The target is an Rha family phage regulatory protein from Amedibacillus dolichus, possibly a single domain of it. The binder is an antibody Fv, numbered sequentially along each chain.

Target: MNKLEVYDFRGQKVTDSRIVAEMVGMQHKDLLEKVRYYTSILEGGKLRSHDFFIPSEYKSKQNKTLPCYLLTKKGCEMVANKLWIYS

Starting antibody: VH: QVQLQESGPGLVKPSETLSLTCTVSGYSISSPYDWGWIRQPPGKGLEWIGSIGLGGSTYYNPSLKTRVTISVDTSKNQFSLKLSSVTAADTAVYYCARIRILMDLGSDSDSYTFVIWGQGTMVTVSS VL: QSALTQPPSASGSPGQSVTISCTGTSSNIGNGNYVSWYQQHPGKAPKLMIYEVSKRPSGVPDRFSGSKSGNTASLTVSGLQAEDEADYYCSSNDVSLGIVFGGGTKLTVL

The two are predicted to dock like this:
Amino acid sequence: MNKLEVYDFRGQKVTDSRIVAEMVGMQHKDLLEKVRYYTSILEGGKLRSHDFFIPSEYKSKQNKTLPCYLLTKKGCEMVANKLWIYS
Amino acid sequence: QVQLQESGPGLVKPSETLSLTCTVSGYSISSPYDWGWIRQPPGKGLEWIGSIGLGGSTYYNPSLKTRVTISVDTSKNQFSLKLSSVTAADTAVYYCARIRILMDLGSDSDSYTFVIWGQGTMVTVSS
Amino acid sequence: QSALTQPPSASGSPGQSVTISCTGTSSNIGNGNYVSWYQQHPGKAPKLMIYEVSKRPSGVPDRFSGSKSGNTASLTVSGLQAEDEADYYCSSNDVSLGIVFGGGTKLTVL
Repeated sequence: MNKLEVYDFRGQKVTDSRIVAEMVGMQHKDLLEKVRYYTSILEGGKLRSHDFFIPSEYKSKQNKTLPCYLLTKKGCEMVANKLWIYS
Repeated sequence: QVQLQESGPGLVKPSETLSLTCTVSGYSISSPYDWGWIRQPPGKGLEWIGSIGLGGSTYYNPSLKTRVTISVDTSKNQFSLKLSSVTAADTAVYYCARIRILMDLGSDSDSYTFVIWGQGTMVTVSS
Repeated sequence: QSALTQPPSASGSPGQSVTISCTGTSSNIGNGNYVSWYQQHPGKAPKLMIYEVSKRPSGVPDRFSGSKSGNTASLTVSGLQAEDEADYYCSSNDVSLGIVFGGGTKLTVL
């Protein structure tokens, strides 16, 4: 599956990590662990991690604030490429 | 269900600013989707004016870019169009619409569709 | 001038098939660019009929179909019915112009 529903955010097309998790058949918490890992690699290489993954939040059904990410095209491509390599 | 309704003056004098508002019901404009304006002169085709995304990013038709401003008022669940320095050529039915964007990871091609339209409002530019 | 070229009119008898063309360039239809189609009855807002070249939204009958070859997209209406009489517009994203529409085709059911 190579198509994602996106929207414009601050001049970039993004999609929510919850949508990406659903599309790749992964629990959202597991995707967040992978994204945090990729973010640390990008920052360790002194790259701009916000070009890939933008930290964000959402409200749960119980009105709790929970973490998520907005994934750019580069971020979605990184997640897709890493999943292909290890699947 | 999600509904969009245009509002604003139906008559605007030449050289003035056309100002329209689209009220969104059944969906929070702070939630993911893009929103756009399209117009249709009487008896003629459709023309995209511009769009606005979450966080205020705007994209404008290059032919209108210098005269167009699109903005969002999240407190009223509305987005708006201002078109400055109007002439008779700006006489048209104006539509607001919800835009769905599908991104293709395998290419640079994205799909833009106007999935929900307002009823349209006629704006006449006349002295 | 519309960035996408459509015939101004098309016609067919009930039960027949009619195909409406939409021709552009590599910057808007070619190179894998996506095309959508809208139906507009007189005095009404447009309605999405086809997206991503060939996909139908829920509620659009399967007698509406879309395709693309090179720089030309096509909308085919099979099993033509009186209610199909309307204006039809194609749309795509142009790399320079943004979202563009064809000039429209008036479909008449004879």

The site spans the target's N-terminal strands and loops, from M1 to K13, plus helix residues K73, C76 and E77. All structures and binding outcomes here are computed, not measured.

## Step 1: Position 102

What does heavy-chain L102→I do in CDR-H3?

Prediction: The design is a better predicted binder than the start and becomes the running best. Leucine rests against target E5, while isoleucine also reaches L4. Branching nearer the backbone may suit this strand.

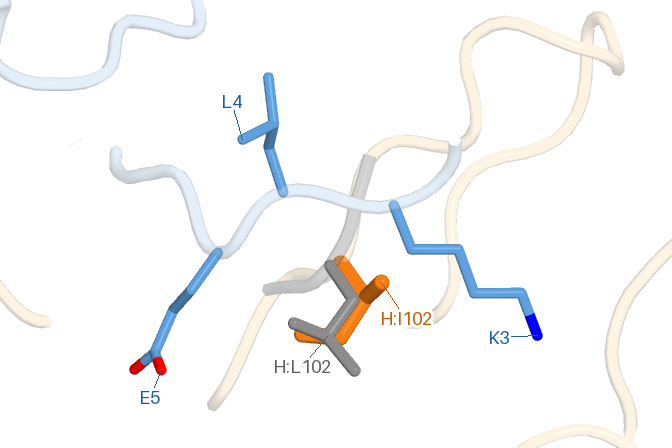
Heavy-chain L102→I beside target K3, L4 and E5, with the old side chain gray, the new one orange and the target blue. Throughout, dashed lines are the polar contacts of just the one model drawn; the text follows the consensus of the predictions, so the two can differ.

## Step 2: Positions 31 and 55

What happens with two added acids, heavy-chain S31→D and G55→E?

Prediction: The pair is predicted to bind more tightly, and both edits stay. Neither original residue has a lasting target contact, nor does the new aspartate. The glutamate, in CDR-H2, lies against target F9 and forms a salt bridge with R10, making it the likelier contributor.

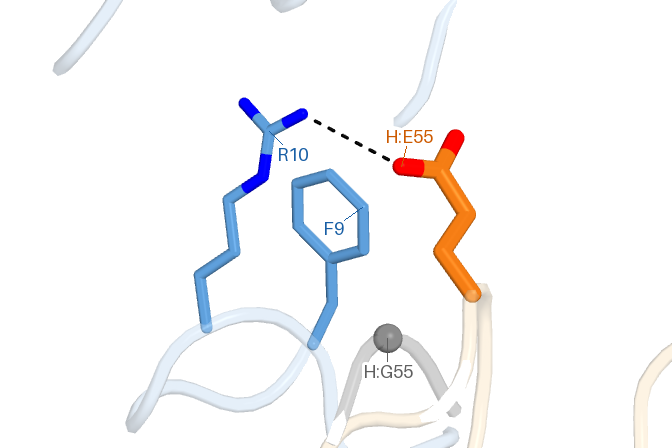
Heavy-chain G55→E with target F9 and R10.

## Step 3: Position 54

Does heavy-chain L54→M matter in CDR-H2?

Prediction: It gives a better predicted binder and is kept. Both residues sit against target Y7 and F9 and share a backbone hydrogen bond with D8, so the contacts do not explain the gain.

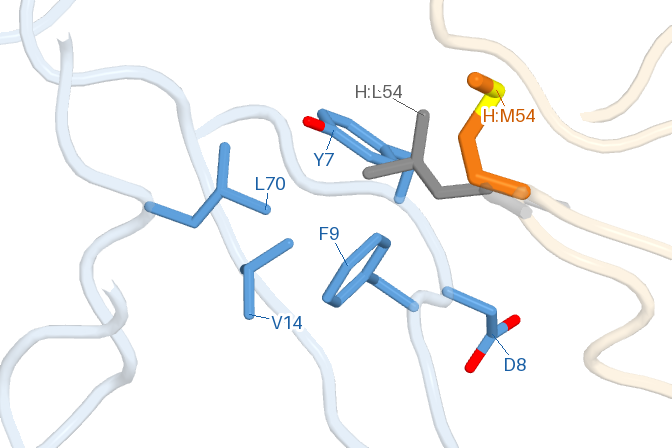
Heavy-chain L54→M among target Y7, D8, F9 and L70.

## Step 4: Positions 32 and 104

How do heavy-chain P32→L and D104→V fare?

Prediction: This design is predicted to bind far more weakly than the running best and is dropped. Leucine keeps proline's contact with target Y7. Valine loses a backbone hydrogen bond to target K73, only grazing N2, K3 and K73, and heavy-chain I102 leaves target L4. Proline may help shape CDR-H1, but neither edit is tested alone.

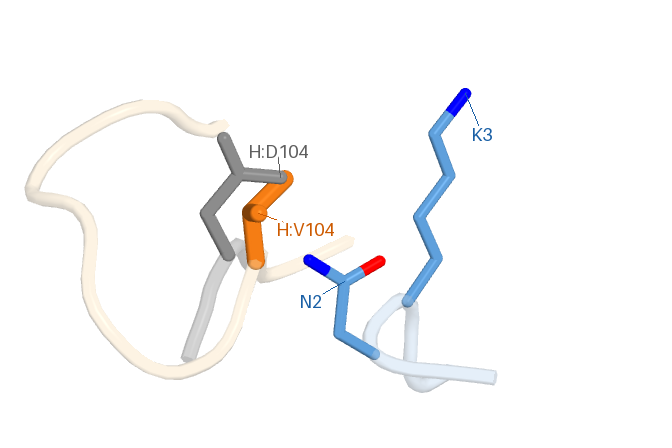
Heavy-chain D104→V near target N2 and K3.

## Step 5: Position 113

What about a larger side chain, heavy-chain T113→Y?

Prediction: Predicted binding is about the same, so threonine stays. Neither residue steadily touches the target from this part of CDR-H3, which probably explains the indifference.

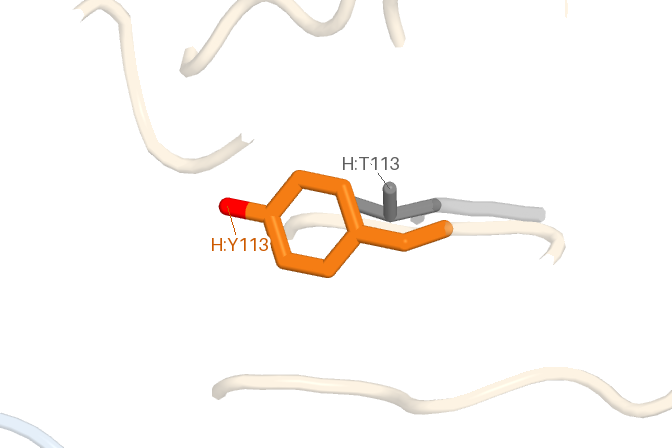
Heavy-chain T113→Y, with no target residue close enough to draw.

## Step 6: Positions 57 and 59

What follows from heavy-chain S57→A and Y59→N in CDR-H2?

Prediction: The result is a poorer predicted binder and is set aside. Alanine still touches target F9 but loses serine's contact with D8 and its hydrogen bond to the R10 backbone. Asparagine hydrogen-bonds to target D8, where tyrosine only brushed K13. Despite gains elsewhere, hydrogen bonds to target E5 and K73 also disappear.

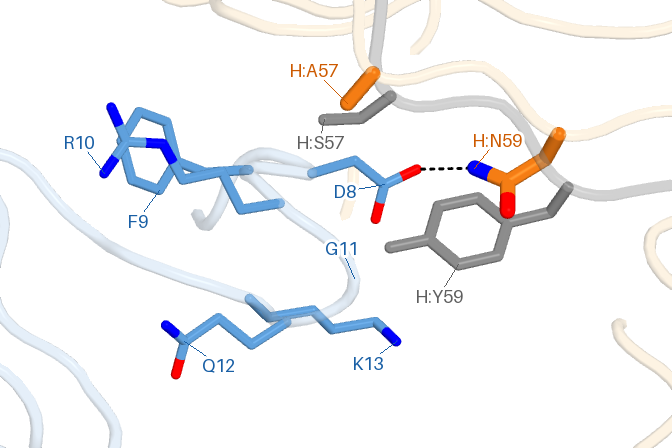
Heavy-chain S57→A and Y59→N along target D8 through K13.

## Step 7: Positions 54 and 55

What if heavy-chain M54→L accompanies a charge reversal, E55→R?

Prediction: Predicted binding is essentially unchanged, and the running best stands. Leucine adds contact with target L70. Arginine keeps contact with target F9 and hydrogen-bonds to target S56, but puts a like charge beside R10. The lost salt bridge appears replaceable, perhaps offset by new contacts such as heavy-chain D110 pairing with target K13.

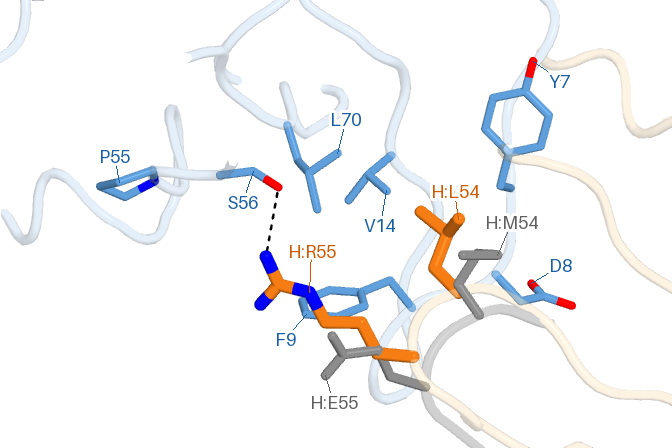
Heavy-chain M54→L and E55→R with target Y7, F9, S56 and L70.

## Step 8: Positions 55 and 34

How does heavy-chain E55→W combine with light-chain Y34→D?

Prediction: The combination is a far poorer predicted binder, and neither edit is kept. Tryptophan lies against target F9 and L70 but gives up the R10 salt bridge. Aspartate replaces tyrosine's packing against target K3 with a salt bridge. Heavy-chain M54 loses its backbone bond to target D8, suggesting that the bulky ring displaces CDR-H2.

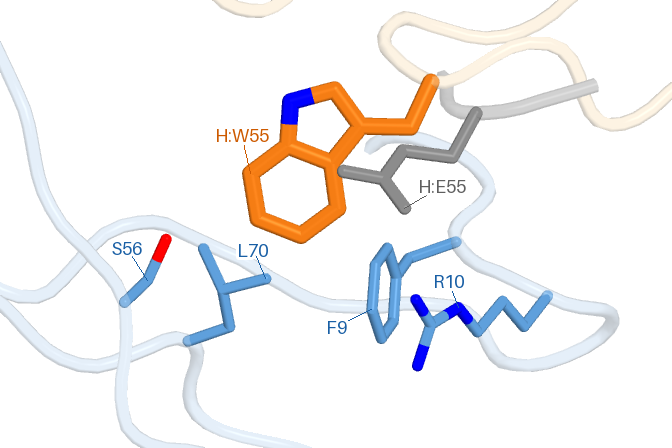
Heavy-chain E55→W among target F9, R10, S56 and L70.

## Step 9: Positions 102 and 105

What do heavy-chain I102→L and L105→V do together?

Prediction: The variant is predicted to bind much more weakly and is discarded. Leucine undoes the favorable first step, losing target K3 and L4. Valine keeps its predecessor's contacts with target N2, L4 and C76 and adds E77, so its share of the loss is unclear.

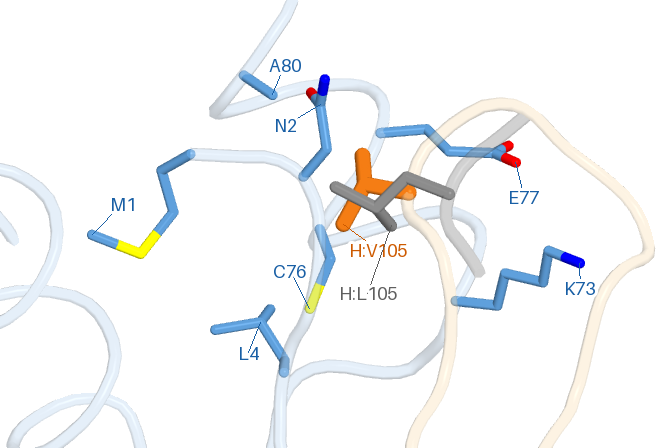
Heavy-chain L105→V with target N2, L4, C76 and E77.

## Step 10: Positions 54 and 103

What comes of replacing two methionines, heavy-chain M54→L and M103→L?

Prediction: This is a poorer predicted binder, so both methionines remain. Heavy-chain L103 keeps target V6 and the backbone bond to L4 but loses K13 and K73. Heavy-chain L54 adds target L70, yet reverses step 3, which could itself account for the decline.

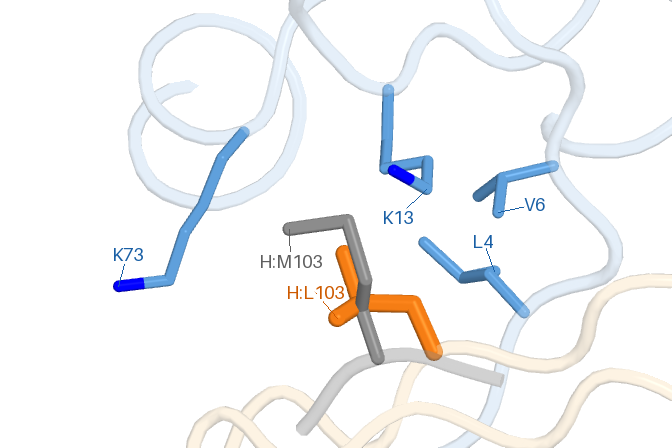
Heavy-chain M103→L beside target L4, V6, K13 and K73.

## Step 11: Positions 33 and 104

How does heavy-chain Y33→A pair with D104→V?

Prediction: The design is predicted to bind more tightly and becomes the running best. The contacts do not show why. Alanine loses tyrosine's hydrogen bond to target E5, valine loses the backbone bond to target K73, and heavy-chain R100 loses its E5 salt bridge. Since valine is tolerated here, P32→L looks the likelier cause of step 4's decline.

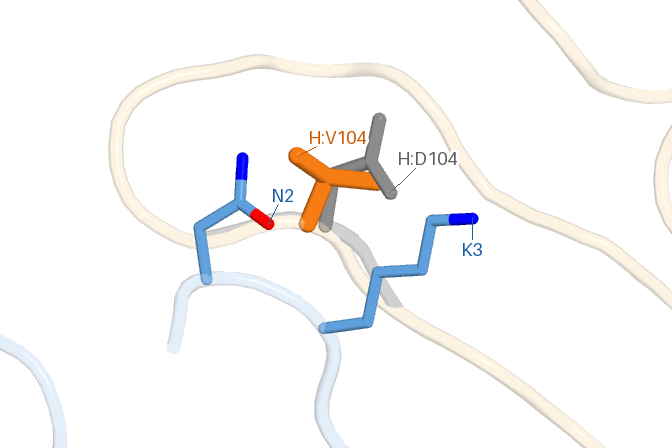
Heavy-chain D104→V alongside target N2 and K3.

## Step 12: Positions 54 and 106

What is the effect of heavy-chain M54→L with G106→S?

Prediction: Predicted binding holds roughly level, and neither edit is adopted. Leucine again adds target L70, while serine exchanges glycine's backbone hydrogen bond to target E77 for bonds to N2. These, and a restored salt bridge to target E5, may offset losing methionine.

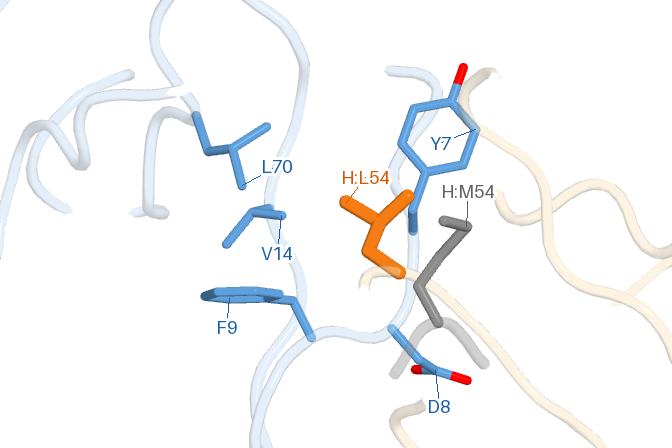
Heavy-chain M54→L near target Y7, D8, F9 and L70.

## Step 13: Positions 57 and 112

Where do heavy-chain S57→D and Y112→L lead?

Prediction: They make a poorer predicted binder and are left behind. Aspartate preserves the hydrogen bonds to the backbone of target R10 and G11, but its packing shifts from D8 to R10. Leucine loses both tyrosine's packing and its hydrogen bond with target K13. The backbone bond between heavy-chain M54 and target D8 also goes, so either edit could be costly.

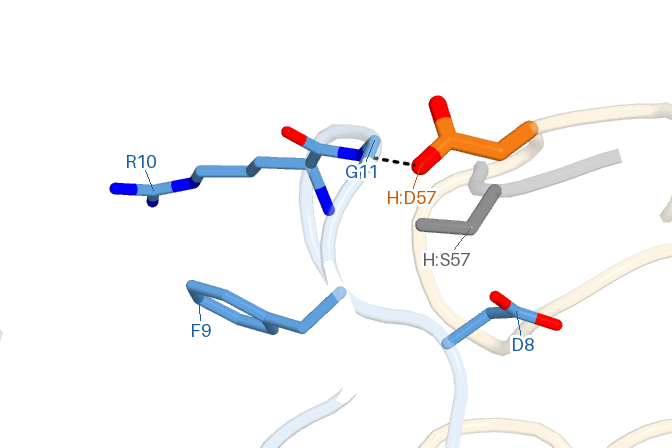
Heavy-chain S57→D with target D8, F9, R10 and G11.

## Step 14: Positions 33 and 103

What about heavy-chain A33→Q with M103→L?

Prediction: This version is predicted to bind more tightly, and both edits carry forward. Glutamine, like alanine, only skims target Y7. Unlike in step 10, leucine retains all of methionine's contacts, with target L4, V6, K13 and K73. That may explain why it is tolerated, but leaves the gain unexplained.

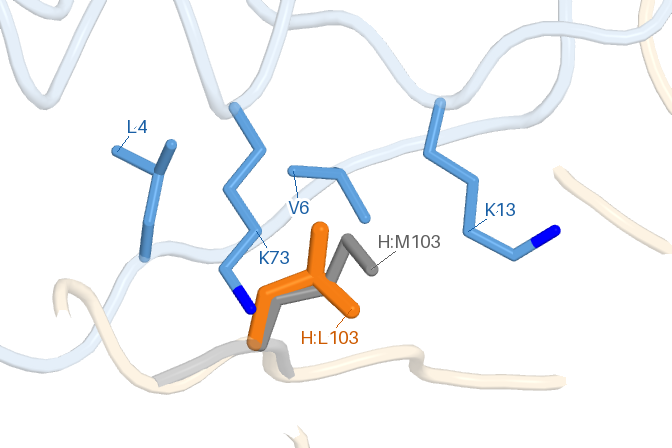
Heavy-chain M103→L among target L4, V6, K13 and K73.

## Step 15: Positions 57 and 106

How does the design respond to heavy-chain S57→K and G106→T?

Prediction: It is predicted to bind more weakly, leaving the running best in place. Lysine touches target D8 and G11 but loses serine's hydrogen bonds to the R10 and G11 backbone. Threonine loses the backbone bond to target E77, as does heavy-chain M54 with target D8. The larger side chains may crowd these close approaches.

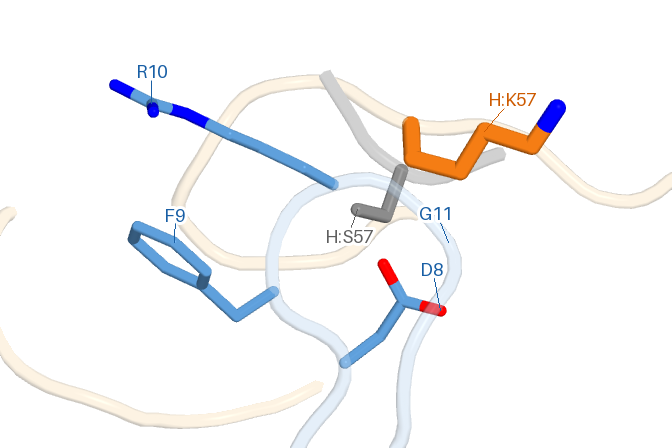
Heavy-chain S57→K beside target D8, F9, R10 and G11.

## What the predictions favor

The overall best comes from step 14 and is a far better predicted binder than the start, with a confidently modelled interface. It carries heavy-chain S31→D, Y33→Q, L54→M, G55→E, L102→I, M103→L and D104→V.

Final antibody: VH: QVQLQESGPGLVKPSETLSLTCTVSGYSISDPQDWGWIRQPPGKGLEWIGSIGMEGSTYYNPSLKTRVTISVDTSKNQFSLKLSSVTAADTAVYYCARIRIILVLGSDSDSYTFVIWGQGTMVTVSS VL: QSALTQPPSASGSPGQSVTISCTGTSSNIGNGNYVSWYQQHPGKAPKLMIYEVSKRPSGVPDRFSGSKSGNTASLTVSGLQAEDEADYYCSSNDVSLGIVFGGGTKLTVL

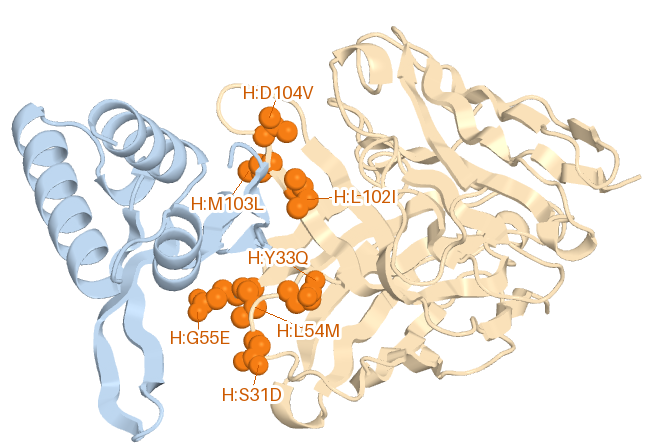
The final complex, with the target pale blue, the antibody pale orange and side chains that differ from the start as orange spheres.

The modelled interface rests on backbone pairing: heavy-chain L105, L103, I101 and M54 hydrogen-bond to target N2, L4, V6 and D8, respectively. Along this stretch the predictions favor hydrophobic side chains. Heavy-chain I102 and M54 have the clearest support, since each improves the design on its own.

Around that core, the favored designs keep polar partners: a small hydrogen-bonding serine at heavy-chain 57 for the target's R10–G11 loop, and tyrosine at heavy-chain 112 for target K13. Glutamate at heavy-chain 55 suits target F9 and R10, although its charge does not appear essential.

The predictions argue against combinations that replace heavy-chain P32, S57 or Y112, shorten L105, or put tryptophan at 55, though each warning comes from paired edits. They also favor protecting the backbone bond to target D8: every variant that loses it is a poorer predicted binder.